User: What is the target, and where does the binder sit on it?

Target: MKEEQGNLNPDTWLKDHGDYLFRYALMRLRDKTAAEETVQETFLAALKGKDQFKGQASVRTWLVGILKHKIMDYFRKSSREFSFSELASLEDPSQDLFDQNGRWKAEPVPLRDDPEDVLEKKEFWKAFEACISSLPKRLAQIFALREFEGLRGEEICNLLGISSTNHLGVLMFRARAGLARCLETNWFGKKE

Starting binder: MSEKRIERYEKRMKELIELIKKVEEDDDDDGDPDILPPLKFALRMIEEAFPNDEDKEKFLKALE

Co-folded model of the target and the binder:
């Protein structure tokens, strides 16, 4: 295994990994400011602990490990600060993501400032990014924690302040249905 | 669902399968494993796209 220890120069970390870490954090947090903050905290933590990096994994894998912890800390803190107000809003806003004609109601949220050229030859990723960006923030977070992080239902409930795993099940179904409808429109049904 | 729509889904699903293979074979730093869950989610959408069992069977057979 090639060790990333030949590239333990922190001066290059931001350039080499900053964009990747930001995209990683944004996919899960669905909040630009939070993503920037957790990435900054990740680099600060990595600098403080770089002497403990053993080179068993790539520098990027190590940084992602730190970033994952920072992302979870953010959710734990945010859940305490918003639990009653955010839960009421999430439970009261439409649990119906589609209008009476079965069309997706949310508009796509723009990706950060380089949406198309970064996707390269992965047209699917472009469609997916647009679709998950168009979900209500809480639904996008739930989907990402379940599908990307593989968290158990109880863990997601605790992180996001969701009242029960039954309620999470309803929200997860809505997130999946919204994404499926969006992908149907923007990927499967798209004219060539 | 019309035959033309089924053919588009068939083509797109084959593209997804090929993308999954490419991502799983690519071990360099440019590879982003985060794309795998969305790709696999898209493959699982069959029940949403084909509520009719007859169309679903026809589609699945075309993917073979």

Expert: The target is a bacterial RNA polymerase sigma subunit, possibly just one domain. Its largely helical site combines aromatic residues, including F124, W125, F148, W187 and F188, with charged ones. The binder meets it with two helices and the loop between them. All structures and binding effects here are computed, not measured, and may be mistaken.

User: Does the variant with E15I, I46G and E48L bind less or more avidly than the start?

Expert: More avidly, by prediction, so it becomes the current lead. In the binder's first helix, E15 only grazes target W187, whereas I15 rests against W187 and E120, plausibly a better setting for a nonpolar side chain. In the second helix, G46 brushes target F188, and L48 loses glutamate's faint touch on A180. The pose also shifts, pairing binder R12 with target E123, so no single mutation can take the credit.

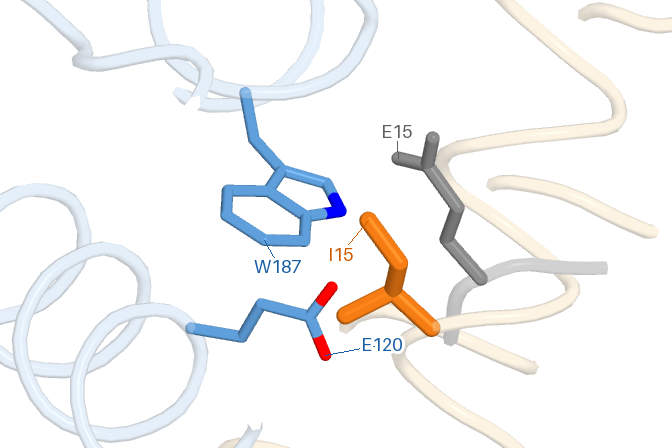
E15I beside target E120 and W187, with the old side chain gray, the new one orange and target residues blue. The close-ups each come from a single predicted structure, whose polar contacts are dashed; the discussion ignores those that don't recur across predictions.

User: Is binding better after A49M, or not?

Expert: Better, the prediction says, and this is now the current lead. A49, in the second helix, has no lasting contact, while methionine reaches target A180, E184 and F188, probably filling unused space. Binder R44 also gains a salt bridge to target E147.

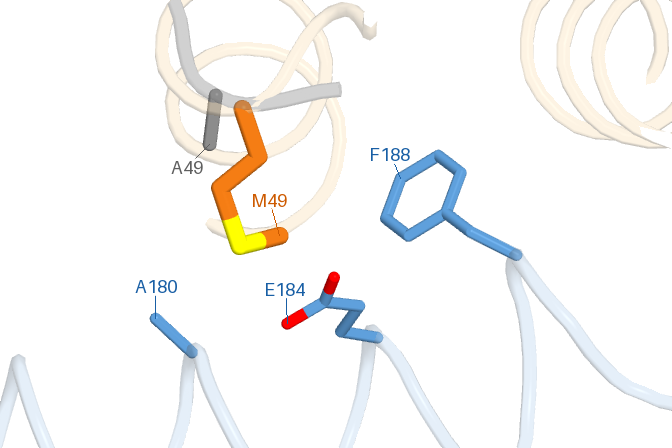
A49M with target A180, E184 and F188.

User: What happens to binding when the binder carries L16N?

Expert: Predicted binding deteriorates sharply, and the binder has no reliable placement. L16, in the first helix, nestles among target F124, W187 and F188. Those rings likely offer little to satisfy asparagine's polar amide.

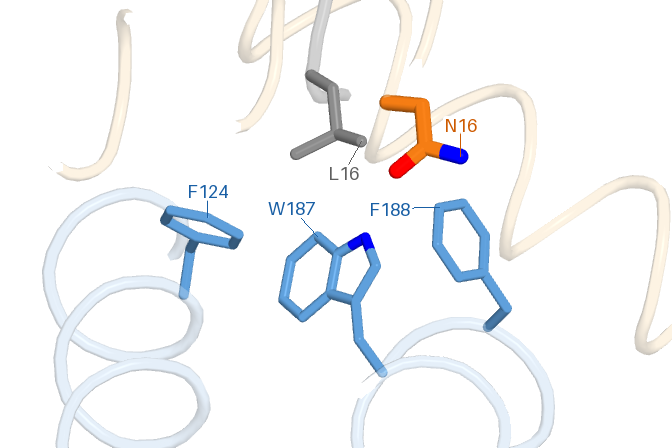
L16N, overlaid on the current lead's pose, with target F124, W187 and F188.

User: Does the Y9R, L19A and A42T variant bind less or more avidly than the current lead?

Expert: Far less avidly in the prediction, with no trustworthy pose. In the current lead, binder Y9 touches target F188, L19 touches K121, and A42 touches F124. Putting charge or polarity beside the rings may be costly, but the three effects can't be separated here.

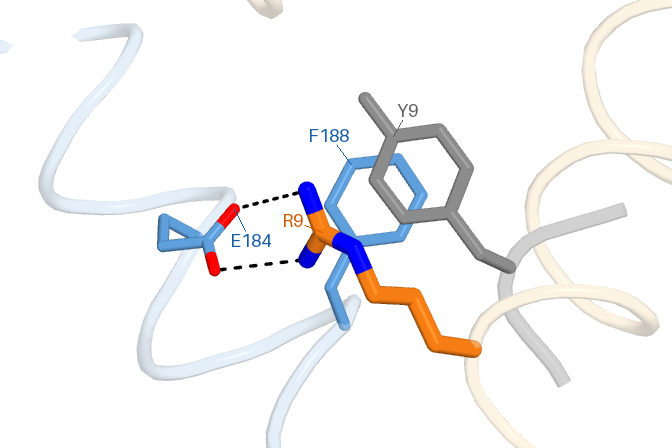
Y9R with target E184 and F188.

User: Is binding better after R12K and I35K?

Expert: No, it is predicted to be much worse, and the pose is uncertain. Binder R12 forms salt bridges with target E123 and E192, hydrogen bonds to W187's backbone and lies against W187 and F188. Binder I35, in the second helix, meets target K121, F124 and W125. Lysine may lack arginine's hydrogen-bonding range at 12, and at 35 it brings charge toward rings and another lysine.

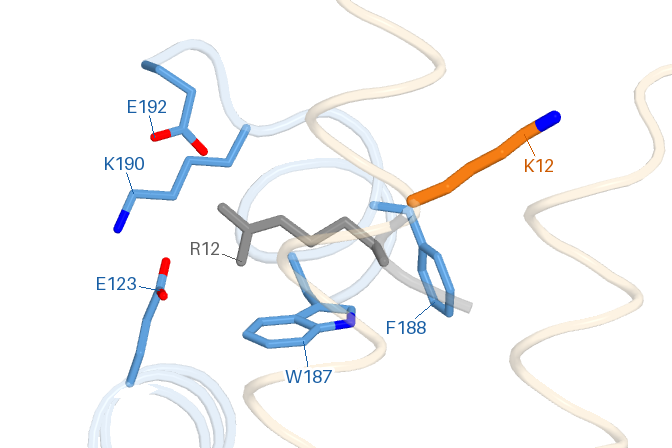
R12K, overlaid on the current lead's pose, with target E123, W187, F188, K190 and E192.

User: What happens with R12D and I35F?

Expert: Computed binding falls steeply, again without a dependable pose. Aspartate puts a negative charge where arginine pairs with two target glutamates, making it the likelier culprit, though the bulkier F35 could contribute.

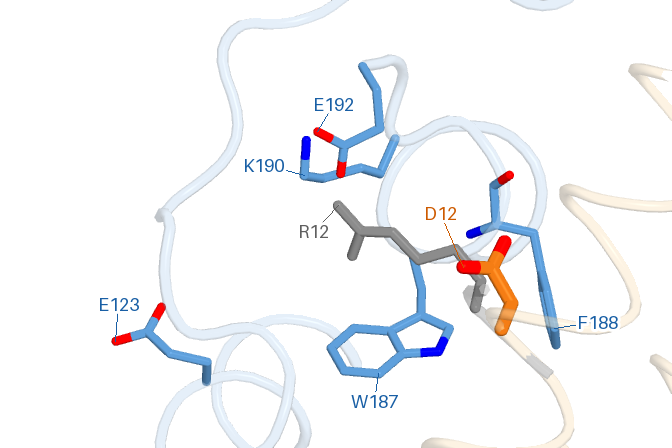
R12D with target E123, W187, F188, K190 and E192.

User: Does the R8F and P38A variant bind less or more avidly?

Expert: More avidly, as modelled, making it the current lead. Binder position 8 trades contact with target K191 for F188, G189 and K190, extending the first helix's aromatic contact. A38 keeps proline's target neighbors, F124, W125, F128 and F148, and may suit the second helix better. Either mutation could be responsible.

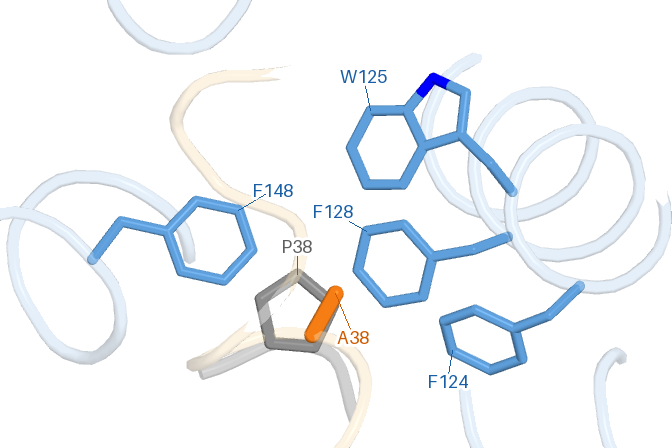
P38A with target F124, W125, F128 and F148.

User: Is binding better after G31L?

Expert: Not better; the prediction is about unchanged, so the current lead stays. This binder loop position swaps a backbone hydrogen bond to target R23 for contact with K121, perhaps an even trade.

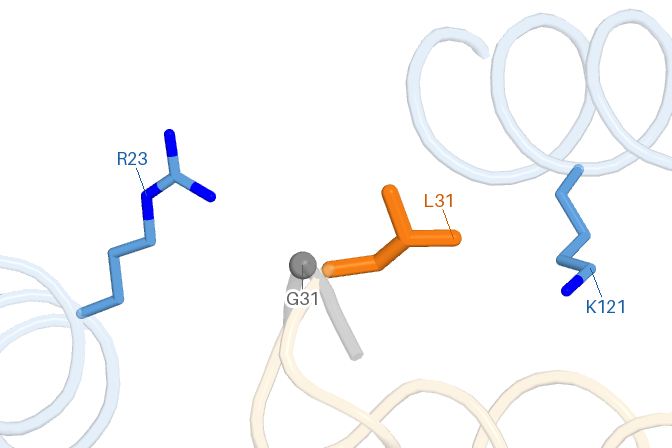
G31L with target R23 and K121.

User: What happens when the binder carries D32N?

Expert: Binding is expected to stay level, and the mutation isn't kept. This loop residue loses its hydrogen bond to target W125 but still touches the ring, suggesting the bond adds little.

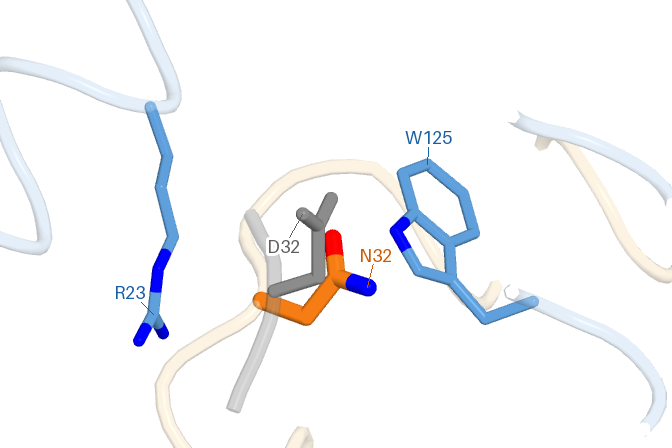
D32N with target R23 and W125.

User: Does the D32V and D34W variant bind less or more avidly?

Expert: Less avidly, by prediction. Binder V32 retains contact with target W125 without the hydrogen bond. W34 spreads across target R23, Y24, M27, R28, W125 and F148, but gives up aspartate's salt bridge to R28. Since D32N tolerates losing the hydrogen bond, the broken charge pair is a plausible cause, although valine or tryptophan may simply fit the loop poorly.

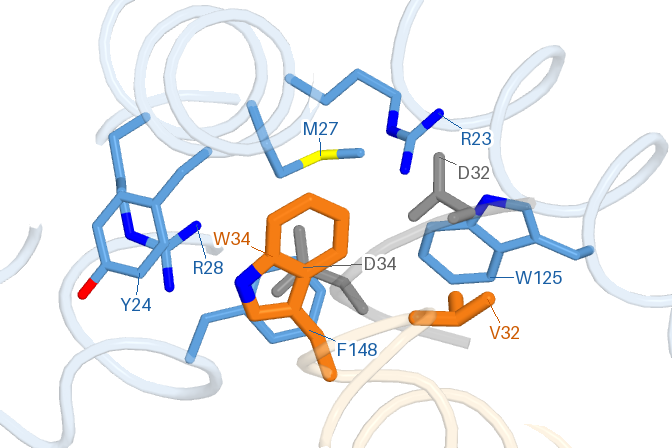
D34W and D32V with target R23, Y24, M27, R28, W125 and F148.

User: Is binding better after R12K, D32N and M45V?

Expert: No, it is modelled as worse. Binder K12 still touches target W187 and F188 but loses the E123 salt bridge and the hydrogen bonds to W187. N32 again drops its bond to W125. V45 keeps target A180 and adds F188, while binder M49 loses A180. D32N alone is neutral, so suspicion falls on the other two.

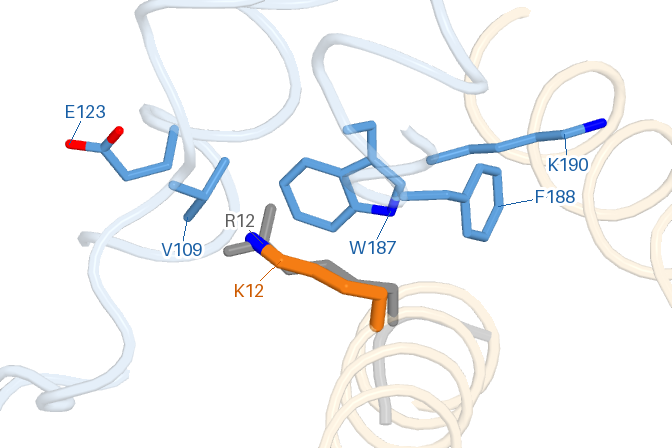
R12K with target V109, E123, W187, F188 and K190.

User: What happens with K4E?

Expert: Predicted binding holds roughly level, leaving the current lead in place. K4, early in the binder's first helix, has no persistent contact. Glutamate comes near the like charge of target E192, apparently too peripheral to matter.

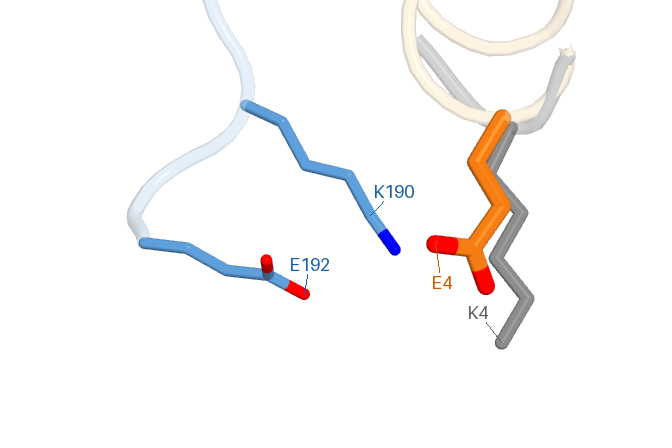
K4E with target K190 and E192.

User: Does the F8G and A38N variant bind less or more avidly?

Expert: Far less avidly, as computed. Binder G8 gives up phenylalanine's contacts with target F188, G189 and K190. N38 keeps target F128 and F148 but loses F124 and W125. Both the missing ring and a polar amide in an aromatic pocket could hurt.

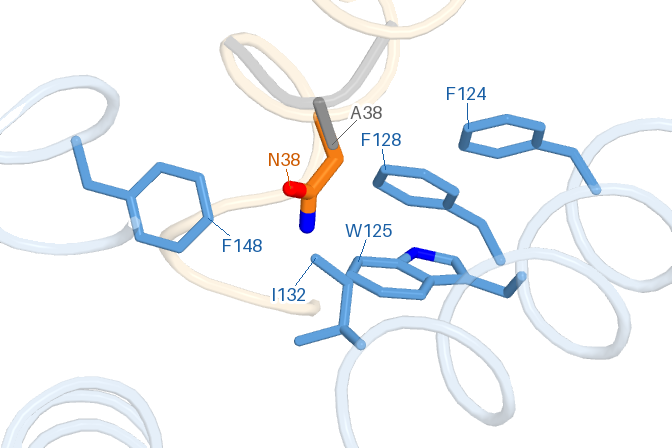
A38N with target F124, W125, F128, I132 and F148.

User: Is binding better after K4E, D32N and I35F?

Expert: Not better; it is predicted to be about the same, so none is kept. Binder E4 now pairs with target K190, N32 lacks the W125 hydrogen bond, and F35 preserves isoleucine's contacts with K121, F124 and W125. Phenylalanine's apparent fit points to R12D as the main problem in their shared variant.

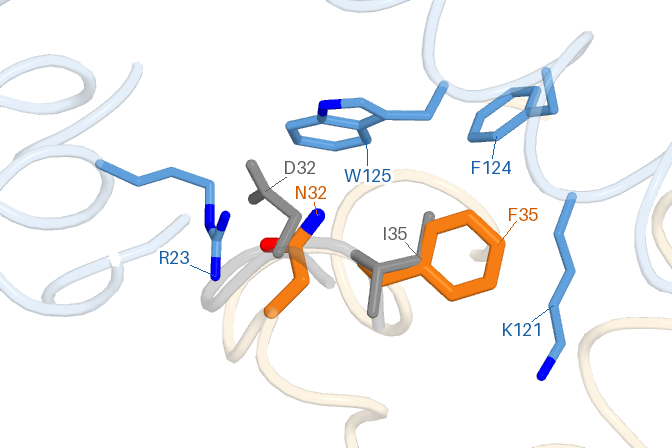
I35F and D32N with target R23, K121, F124 and W125.

User: What happens when the binder carries L19A?

Expert: Binding is expected to stay about level, and the current lead stands. Alanine loses leucine's contacts with target E120 and K121, and binder K22 loses its salt bridge to target D117. These contacts seem dispensable, so Y9R or A42T more likely explains the earlier triple variant's predicted drop.

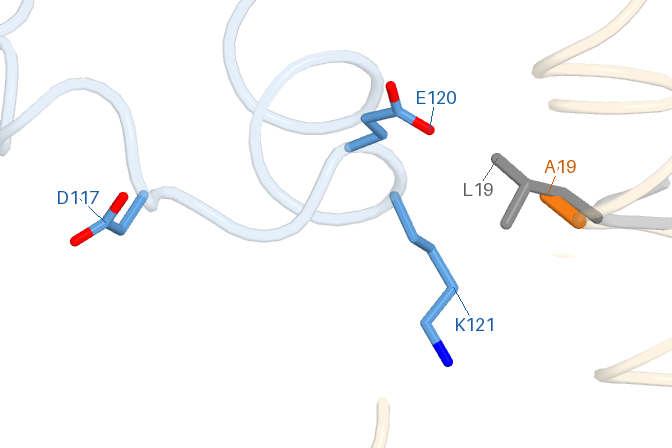
L19A with target D117, E120 and K121.

User: Does the M45A and G46A variant bind less or more avidly?

Expert: Less avidly, in the prediction. Binder A45 still touches target A180, and A46 sits more firmly against F188 than glycine does. Elsewhere, binder R5 and Y9 gain polar contacts with target E184, while F8 loses G189 and K190, and R12 loses a backbone hydrogen bond to W187. Lost bulk at 45 or crowding at 46 may be responsible, but the contacts don't settle it.

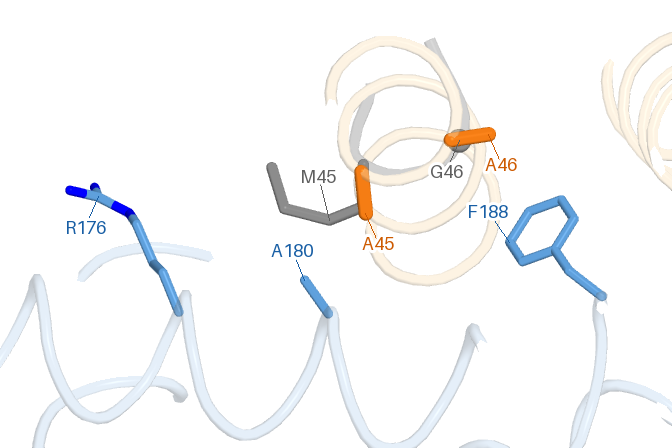
M45A and G46A with target R176, A180 and F188.

User: Which design is best overall?

Expert: The one carrying R8F, E15I, P38A, I46G, E48L and A49M. It is predicted to bind far better than the start, with a confidently modelled interface.

Final binder: MSEKRIEFYEKRMKILIELIKKVEEDDDDDGDPDILPALKFALRMGELMFPNDEDKEKFLKALE

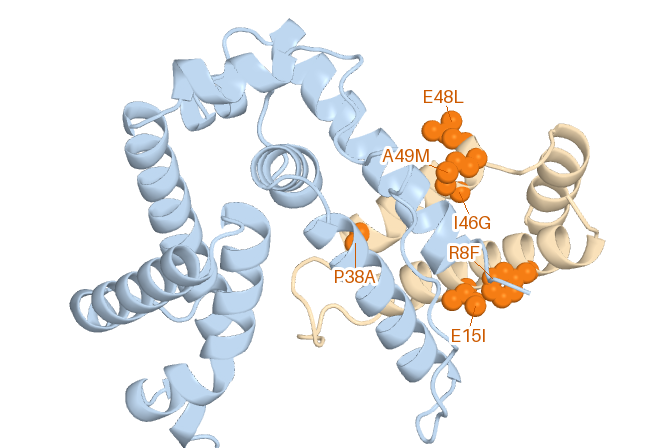
The whole final complex, with the target pale blue, the binder pale orange and side chains that differ from the start as orange spheres.

User: What does this target want from a binder?

Expert: The predictions favor nonpolar side chains against its aromatic surface. Binder L16 against target F124, W187 and F188, and M49 against A180, E184 and F188, have the most direct support. Variants with several mutations also favor F8 and Y9 beside target F188, I15 beside W187, isoleucine or phenylalanine at 35, small nonpolar residues at 38 and 42, and M45 with G46. Binder F41 contacts target F143, L179 and L183, but is untested.

Around that core, the predictions favor binder R12 for target E123 and W187's backbone, and more tentatively D34 for R28. Binder positions 4, 19, 31 and 32 each tolerate a substitution. They argue against asparagine at 16 and, less directly, against replacing R12 or putting polar or charged side chains at 35, 38 and 42.